Interviewer: An aspartate on a loop of the target, the bacterial TfoX N-terminal domain-containing protein, lies against the heavy chain of our antibody Fv and pairs with an arginine there.

The target is: MPHTSANGYMFSLLNKDGELGIRFSKEVQEKYIQEWDSGLFKSYNSVMHGYVLVPTHMFEDLDKLAKYLSQSYDYVMSLDPK

The starting antibody is: VH: QVQLQESGPGLVKPSETLSLTCTVSGFSVSNYLLHWVRQAPGKGLEWLGVITKDGRTRYNTPFTSRLTISVDTSKNQFSLKLSSVTAADTAVYYCARLDDAALAHWGQGTLVTVSS VL: EIVLTQSPDFQSVTPKEKVTITCRASQSVDDWLHWYQQKPDQSPKLLIKHASTLVSGIPSRFSGSGSGTDFTLTINSLEAEDAATYYCQQKVDPLPTFGQGTKLEIK

In silico complex, binder last:
């Protein structure tokens, strides 16, 4: 399962349906869902705690997607290392 | 102060198009996700659809062929059109604003009756 | 589609009593489950967000609990104005869904 990790935490993930999930704090998840009409990311038909679903139209704007991935990286770097 | 208000005809004939407008104040339609929800008399809440800040729409599956949601930023309004209505479309129609993943602000609702 | 099933559909209740209403999801919604109150001839009003966070201005007699698939709304000391229909709602999917509602009436 393709993913990214930093500081001992995963922060992005592709599921078997080719959908991308990105990990954020709860507050950022709420704002993200408000901004993009999205939901929570699922893997193996189960909600992955802390991950929002990237809508398919965001892949049309890779700069914006890269910004969110950087924000997610910064978030996991703020946590205690594993 | 955040307010939403539905308006439109209360009576629509079968096979015609139901058309409603939500006028908002205290915020700009271009800054929030805006939803339509309906409630048939004596029944539960049924989500219809949403329009995003950039004009993208998502509709509940049974309505994908009949529902159009649009926004008019110059009038600070968003609208619902439901085509080919039947008696099953008789309901109170609500517009609502999403805050932090919950529908925090609702209009007062408007009853639309589909009858000959 | 995530189906939310509430219990009971209807309950006749007495003032000052503790009342519980349940909501069961067909798949996990984590804690992204919200509760609404709808009084007769009124629009729905958000009571609780994210399973347990009480919305500002809502009386403290209301509380929510649960995560995953099983959720509870509690009214710790029922007041007459609490007679209403209560709905749970999920926002895990881009397509939100509501429970069928639970109607509370005063005995």
């Amino acid at each position: 399962m393709p993913h990214t990790s930093a500081n001992g935490y995963m922060f992005s993930l592709l599921n078997k349906d080719g959908e991308l999930g990105i990990r954020f704090s709860k507050e950022v998840q709420e704002k993200y869902i408000q901004e993009w009409d999205s939901g929570l990311f699922k893997s193996y038909n189960s909600v992955m705690h802390g991950y929002v679903l990237v809508p398919t139209h965001m892949f049309e704007d890779l700069d914006k997607l890269a910004k969110y991935l950087s924000q997610s990286y910064d978030y996991v770097m703020s946590l205690d290392p594993k | 102060q955040v307010q939403l208000q539905e308006s439109g005809p209360g009576l629509v004939k079968p096979s015609e198009t139901l058309s409603l407008t939500c006028t908002v104040s205290g915020f700009s339609v271009s800054n929030y996700l805006l939803h339509w929800v309906r409630q048939a008399p004596g029944k539960g809440l049924e989500w219809l659809g949403v329009i995003t800040k950039d004009g993208r729409t998502r509709y509940n599956t049974p309505f994908t062929s009949r529902l159009t949601i649009s926004v008019d930023t110059s009038k600070n309004q968003f609208s619902l059109k439901l085509s080919s209505v039947t008696a099953a479309d008789t309901a109170v129609y609500y517009c609502a604003r999403l805050d932090d993943a919950a529908l925090a602000h609702w209009g007062q609702g408007t009853l639309v009756t589909v009858s000959s | 589609e995530i189906v939310l099933t509430q219990s009971p559909d209807f309950q006749s209740v007495t003032p000052k009593e503790k009342v519980t209403i349940t909501c069961r999801a067909s798949q996990s919604v984590d804690d992204w489950l919200h509760w609404y109150q709808q009084k007769p001839d009124q629009s729905p009003k958000l009571l609780i967000k994210h399973a347990s966070t009480l919305v500002s201005g809502i009386p403290s007699r209301f509380s929510g609990s649960g995560s995953g698939t099983d959720f509870t709304l509690t009214i710790n000391s029922l007041e007459a104005e609490d007679a209403a229909t209560y709905y749970c709602q999920q926002k895990v999917d881009p397509l939100p869904t509501f429970g069928q509602g639970t109607k509370l009436e005063i005995k």

How should we read the variants?

Designer: Every structure and binding effect here is a model's prediction, and experiments might show something different. That aspartate is D37. Target residues carry no prefix, while H: and L: mark the antibody's heavy and light chains, numbered sequentially rather than by an antibody scheme. Each step alters the best design so far, the incumbent, and is compared with it.

Interviewer: Is the L:D30E variant worse at binding than the starting design?

Designer: No, it's predicted to be better, and it becomes the incumbent. Both acids at this CDR-L1 position rest against V47 and H49 and hydrogen-bond to H49, so the contacts don't explain the gain. Glutamate's extra methylene may let it reach the histidine more comfortably.

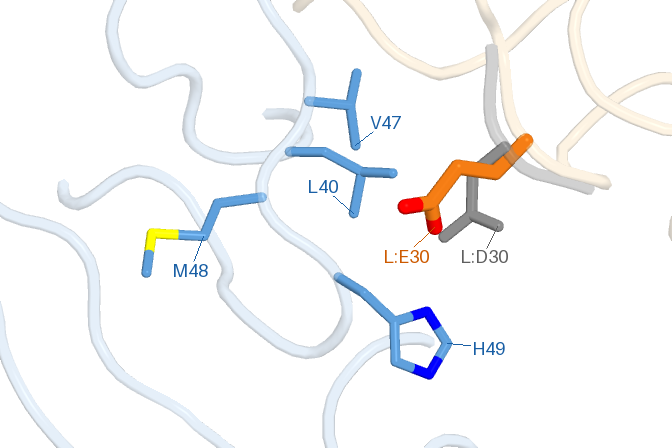
L:D30E near L40, V47 and H49, with the old side chain gray, the new one orange and target residues blue. In every panel, a dashed line is a polar contact in that particular model; the discussion ignores those that don't recur across predictions.

Interviewer: True or false: L:E30Y changes binding very little.

Designer: False; predicted binding deteriorates sharply, so glutamate stays. The variant can't be placed reliably on the target, leaving its contacts unknown. A rigid, uncharged ring may fit poorly where the flexible acid meets V47 and H49.

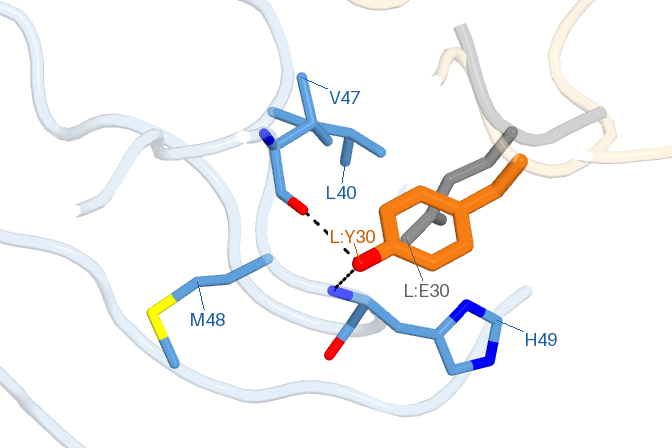
L:E30Y beside target residues L40, V47, M48 and H49.

Interviewer: How does H:L98M compare with the incumbent?

Designer: It probably matches it. This CDR-H3 leucine leans on I33, whereas methionine only grazes Q34. Trading one hydrophobic side chain for another seems to matter little at this spot on the target's helix, and leucine remains.

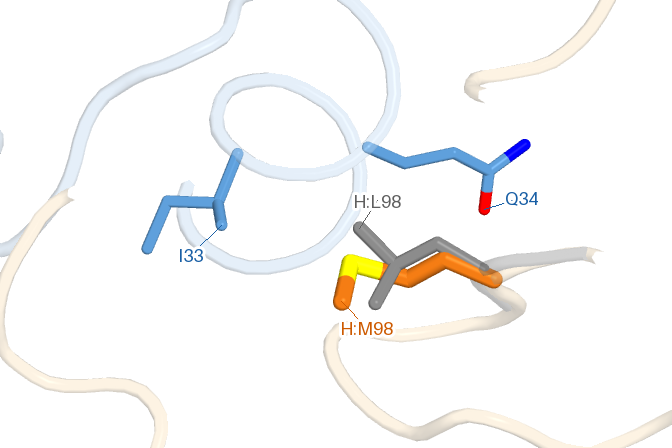
H:L98M with the target's I33 and Q34.

Interviewer: Give a verdict on L:W32Y/L:V92A: tighter, looser or the same?

Designer: Tighter, by prediction, and both changes carry forward. In CDR-L1, tyrosine keeps tryptophan's contacts with E30, I33 and L40 but gives up K26 and Q29. In CDR-L3, alanine touches L40 and shares a backbone hydrogen bond with it, just as valine does.

The surroundings shift too. H:A101 gains a backbone hydrogen bond to Q34, and L:E30 moves its packing from H49 to L40. Meanwhile, H:K53 loses its salt bridge with E35, and L:D31 comes near the similarly charged E30. Smaller side chains may let the antibody settle differently, but this step can't credit either change alone.

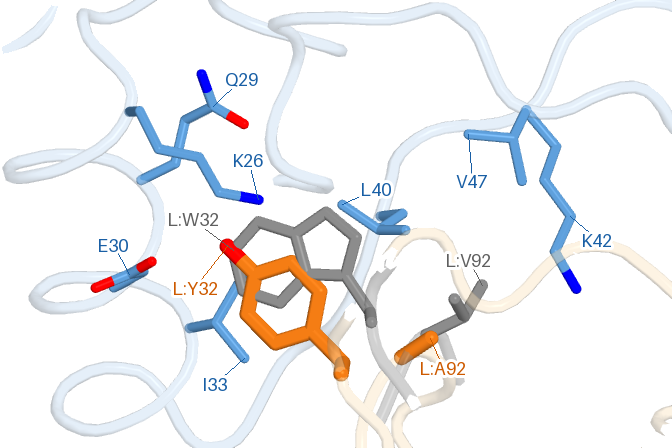
L:W32Y/L:V92A among target residues K26, Q29, E30, I33 and L40.

Interviewer: In the model, does L:A92F tighten or loosen the complex?

Designer: It loosens it greatly, and alanine stays. No trustworthy bound arrangement emerges. Since alanine's backbone bonds directly to that of L40, I infer that the chains run too close here to admit a phenyl ring.

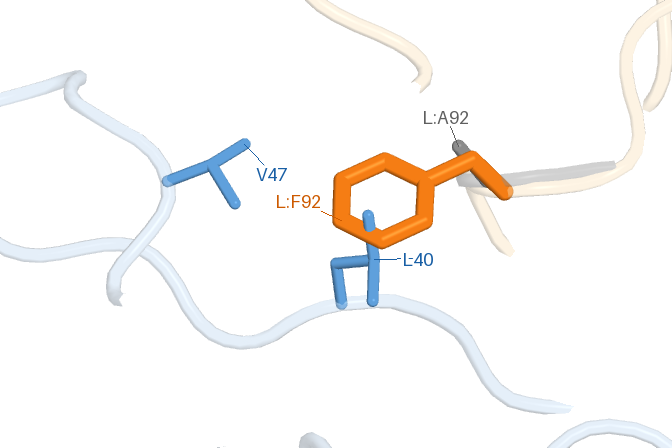
L:A92F laid onto the earlier design's pose, near the target's L40 and V47.

Interviewer: Does H:L33V represent an improvement?

Designer: No; computed binding is neither better nor worse, so leucine is kept. From CDR-H1 it lies against Q34 and D37, while the shorter valine hardly reaches Q34. That hydrophobic contact with polar residues apparently contributes little.

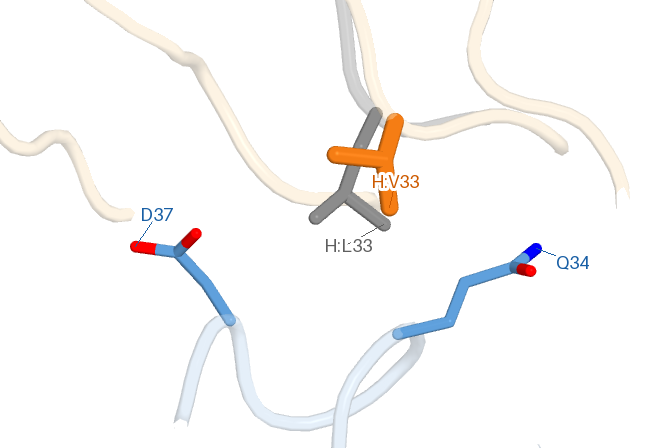
H:L33V next to target residues Q34 and D37.

Interviewer: Is L:D31G/L:P94N worse at binding than the incumbent?

Designer: Yes, far worse in the prediction, and neither change is kept. Glycine gives up the aspartate's salt bridge with K26 and makes no lasting contact, while asparagine sits against S38 as proline does. Packing also disappears between L:H50 and E30, and between L:A92 and L40. The missing charge pair or floppier loops could be responsible; the two changes can't be separated here.

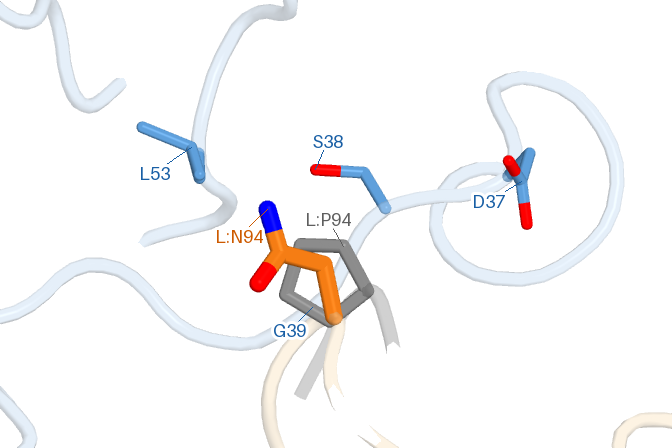
L:P94N with the target's D37, S38, G39 and L53.

Interviewer: True or false: L:Y32S makes little difference to binding.

Designer: False; modelled binding falls steeply, so tyrosine stays. Its ring covers E30, I33 and L40, whereas serine merely brushes L40. A new backbone hydrogen bond from H:L98 to Q34 doesn't compensate. The hydrophobic patch formed by I33 and L40 seems to need a broad side chain over it.

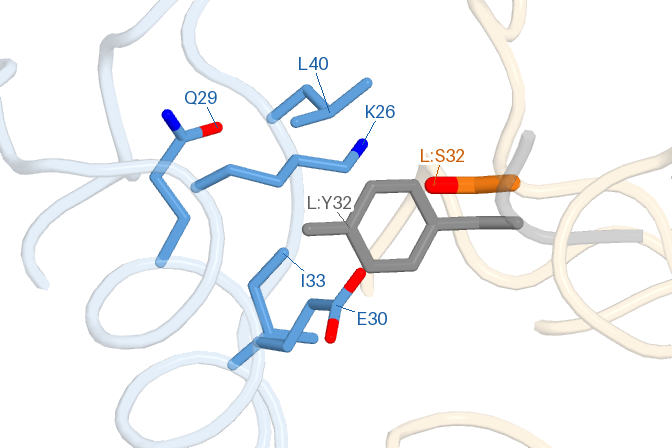
L:Y32S facing target residues E30, I33 and L40.

Interviewer: Evaluate H:L98M again, now on the present incumbent.

Designer: Once more it probably matches the incumbent, and leucine stays. This time both side chains rest on Q34. The salt bridge between L:D93 and K42 drops out, with no evident net cost.

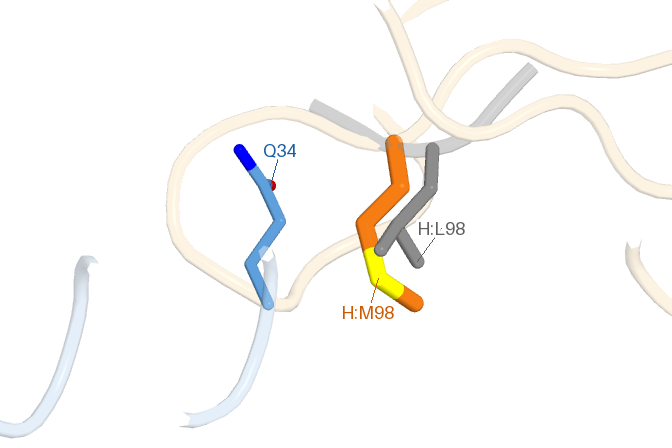
H:L98M alongside the target's Q34.

Interviewer: Tighter, looser or the same with H:R56Q/L:A92V?

Designer: Much looser, as computed, so the incumbent stands. In CDR-H2, glutamine still touches the target's H57 but lacks arginine's hydrogen bond to it and its salt bridge with E60. Valine preserves alanine's contacts with L40. The lost polar bonds are the visible difference, but either change could cause the drop.

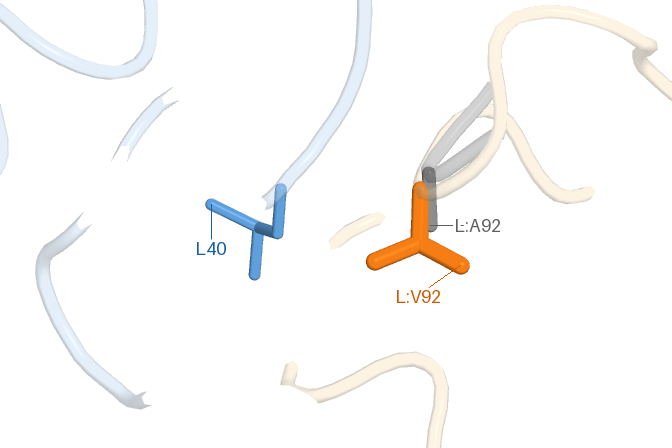
L:A92V beside target residue L40.

Interviewer: Does L:D93T tighten or loosen the modelled complex?

Designer: It loosens it, and aspartate is retained. The acid pairs with K42, while neutral threonine only skims S38 and G39. Losing the charge is a plausible cause, although that bridge also vanishes with H:L98M at no apparent cost, so it may not be the whole explanation.

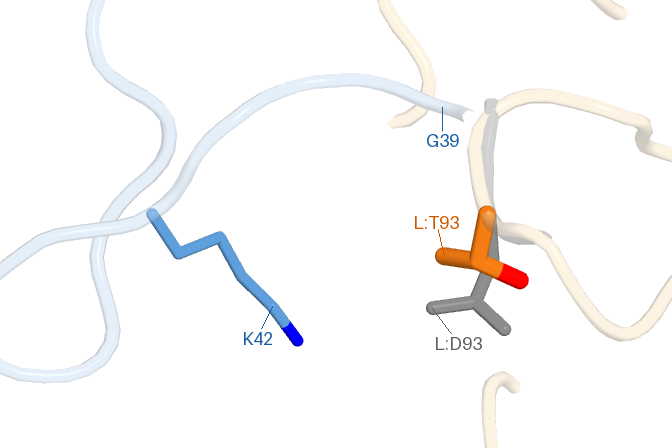
L:D93T near the target's G39 and K42.

Interviewer: Is L:A92V by itself an improvement?

Designer: No, a large predicted regression, so alanine stays. The backbone bond and packing with L40 persist, but neighbouring L:K91 loses a salt bridge with D37. Valine's branched side chain may nudge the loop out of position, which would fit the phenylalanine result too. This isolates alanine's value and suggests it drives the gain from L:W32Y/L:V92A. It also means the drop with H:R56Q/L:A92V says little about the arginine.

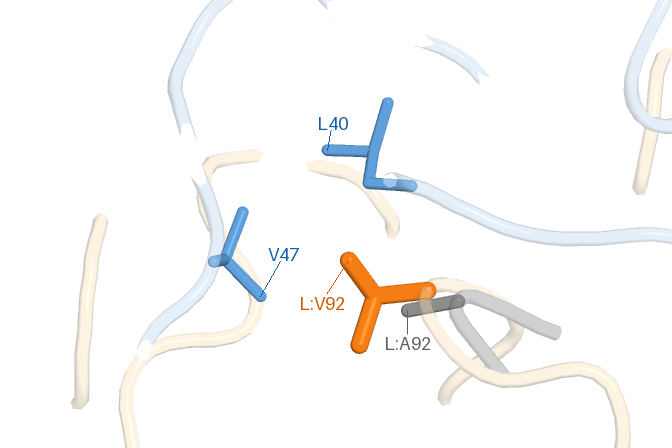
L:A92V with target residues L40 and V47.

Interviewer: Does H:R58K/L:E30N bind worse than the incumbent?

Designer: Yes, it's expected to bind far worse, and both changes are set aside. Lysine in CDR-H2 maintains arginine's salt bridge with D37 and adds a hydrogen bond to that residue's backbone. Asparagine holds on to L40 but loses V47 and the hydrogen bond to H49. H:L98 and H:A101 also lose contacts with Q34. I suspect the shorter, neutral asparagine, though neither change appears alone.

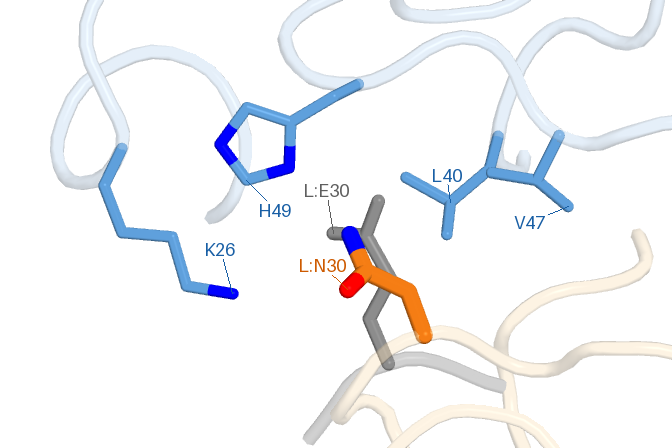
L:E30N amid the target's K26, L40, V47 and H49.

Interviewer: True or false: L:S28K leaves binding much as it is.

Designer: True, according to the prediction, and serine remains. Either residue at this CDR-L1 position makes only glancing contact with V47, and the added positive charge finds no partner.

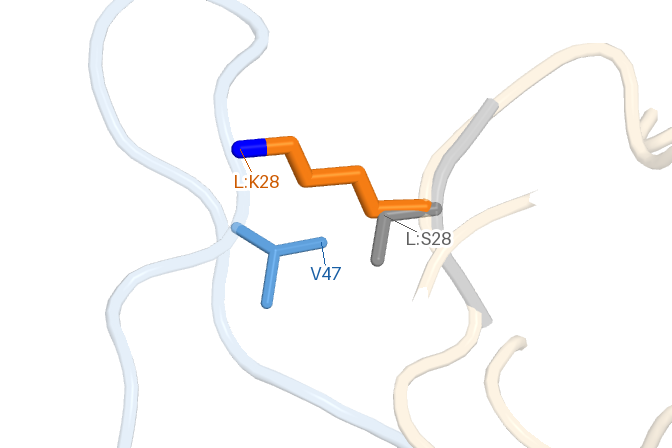
L:S28K next to target residue V47.

Interviewer: How do you rate H:L33H against the incumbent?

Designer: It probably outperforms it, and becomes the new incumbent. Leucine simply lies against Q34 and D37. Histidine keeps the D37 contact and hydrogen-bonds to the backbone of Q34 and E35. The end of a helix often exposes carbonyl groups, which may explain why a polar ring helps where leucine and valine are interchangeable.

Elsewhere, H:K53 regains its salt bridge with E35, H:L98 trades packing on Q34 for a backbone hydrogen bond, and L:P94 reaches the target's L53, while L:H50 stops leaning on E30.

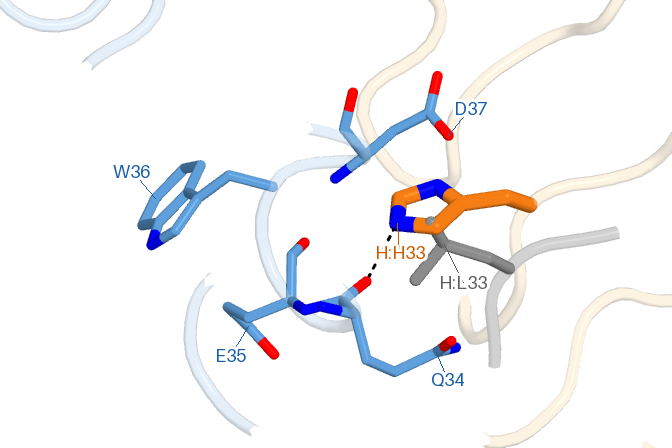
H:L33H with the target's Q34, E35, W36 and D37.

Interviewer: What's the verdict on L:Q27E: tighter, looser or the same?

Designer: The same in the model, so glutamine stays. Its hydrogen bond to K42 becomes a salt bridge, and H:R56 picks up one with E60. Exposed charge pairs often gain little over contact with water, which may be the case here.

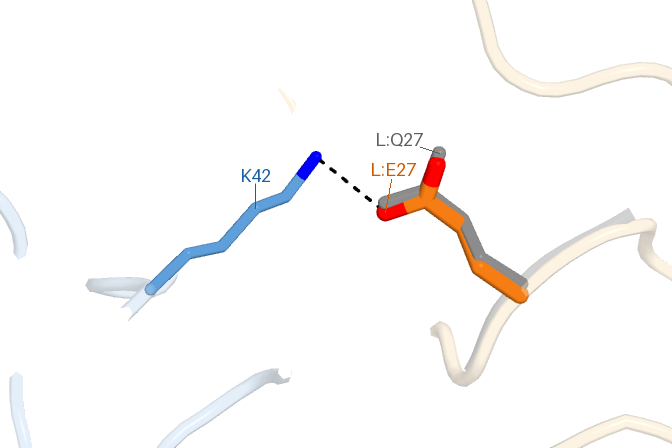
L:Q27E beside target residue K42.

Interviewer: Does H:A101L/L:P94R tighten or loosen the complex?

Designer: Neither; modelled binding is about unchanged, and the incumbent holds. Leucine in CDR-H3 keeps alanine's backbone bond to Q34 and adds packing against E30, I33 and Q34. Arginine retains proline's contacts with S38 and L53, and binds D37 through both a salt bridge and a hydrogen bond to its backbone. L:E30 and L:Y32 also engage K26, and H:R56 pairs with E60.

However, H:R56 loses its hydrogen bond to H57, H:R58 its bond to the D37 backbone, and L:K91 its bridge with D37. The new arginine may largely be displacing that aspartate's existing partners, though opposing effects of the two changes could also cancel.

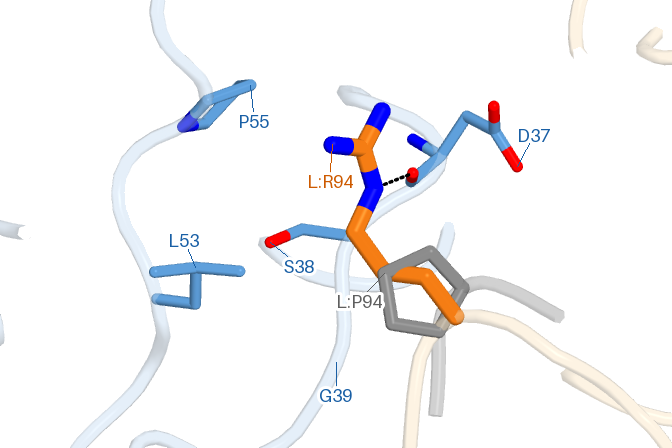
L:P94R among target residues D37, S38, G39, L53 and P55.

Interviewer: Does L:D31W improve binding?

Designer: No, it's a predicted regression, and aspartate is kept. Tryptophan spreads over K26, Q29 and E30 and hydrogen-bonds to E30. Neither this position nor H:D100 now puts a negative charge near E30, and L:H50 and H:R56 gain contacts. But the salt bridge with K26 is gone. That pairing may be worth more than the added surface, consistent with the glycine-containing variant, which also lacks it.

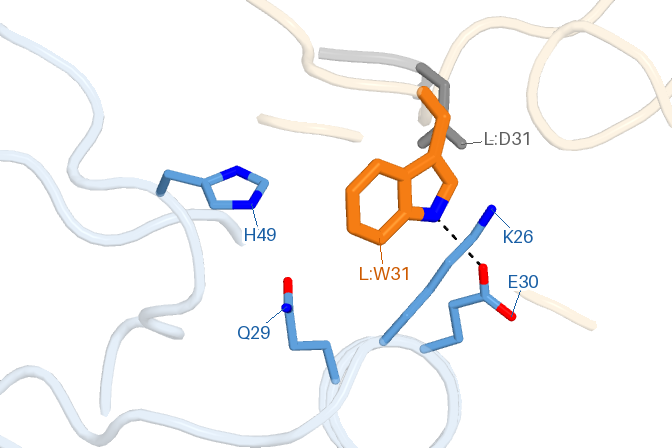
L:D31W facing the target's K26, Q29, E30 and H49.

Interviewer: Which design ranks highest overall?

Designer: The one carrying H:L33H/L:D30E/L:W32Y/L:V92A. It is predicted to bind far better than the start, and its interface is modelled with confidence.

Its sequence is: VH: QVQLQESGPGLVKPSETLSLTCTVSGFSVSNYHLHWVRQAPGKGLEWLGVITKDGRTRYNTPFTSRLTISVDTSKNQFSLKLSSVTAADTAVYYCARLDDAALAHWGQGTLVTVSS VL: EIVLTQSPDFQSVTPKEKVTITCRASQSVEDYLHWYQQKPDQSPKLLIKHASTLVSGIPSRFSGSGSGTDFTLTINSLEAEDAATYYCQQKADPLPTFGQGTKLEIK

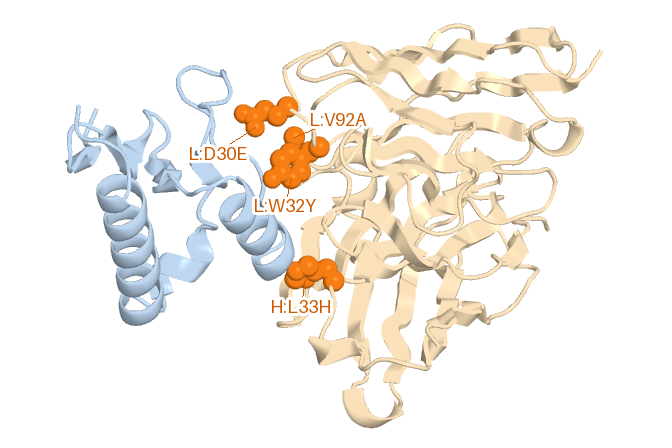
The whole final complex, with the target pale blue, the antibody pale orange and side chains that differ from the start as orange spheres.

Interviewer: So what does this target want from a binder?

Designer: The predictions favor a close light-chain fit around L40. That means a small alanine at L:92, where the backbones meet, and an aromatic ring at L:32 over I33 and L40, although tyrosine isn't shown to beat tryptophan. Around that core they favor acids: glutamate at L:30 reaching H49, aspartate at L:31 for K26, and aspartate at L:93 near K42.

On the heavy chain, they favor histidine at H:33, bonding to the backbone where the helix ends. H:R58 and L:K91 supply positive charge to D37, and the CDR-H3 backbone holds Q34, though no single change establishes how much those bonds matter. L:27, L:28 and H:98 tolerate the substitutions tried, without benefit.

The things to avoid are bulk at L:92, a tiny side chain at L:32, and neutral replacements for those acids. Extra contacts alone don't promise tighter predicted binding, especially when they cost an existing charge pair.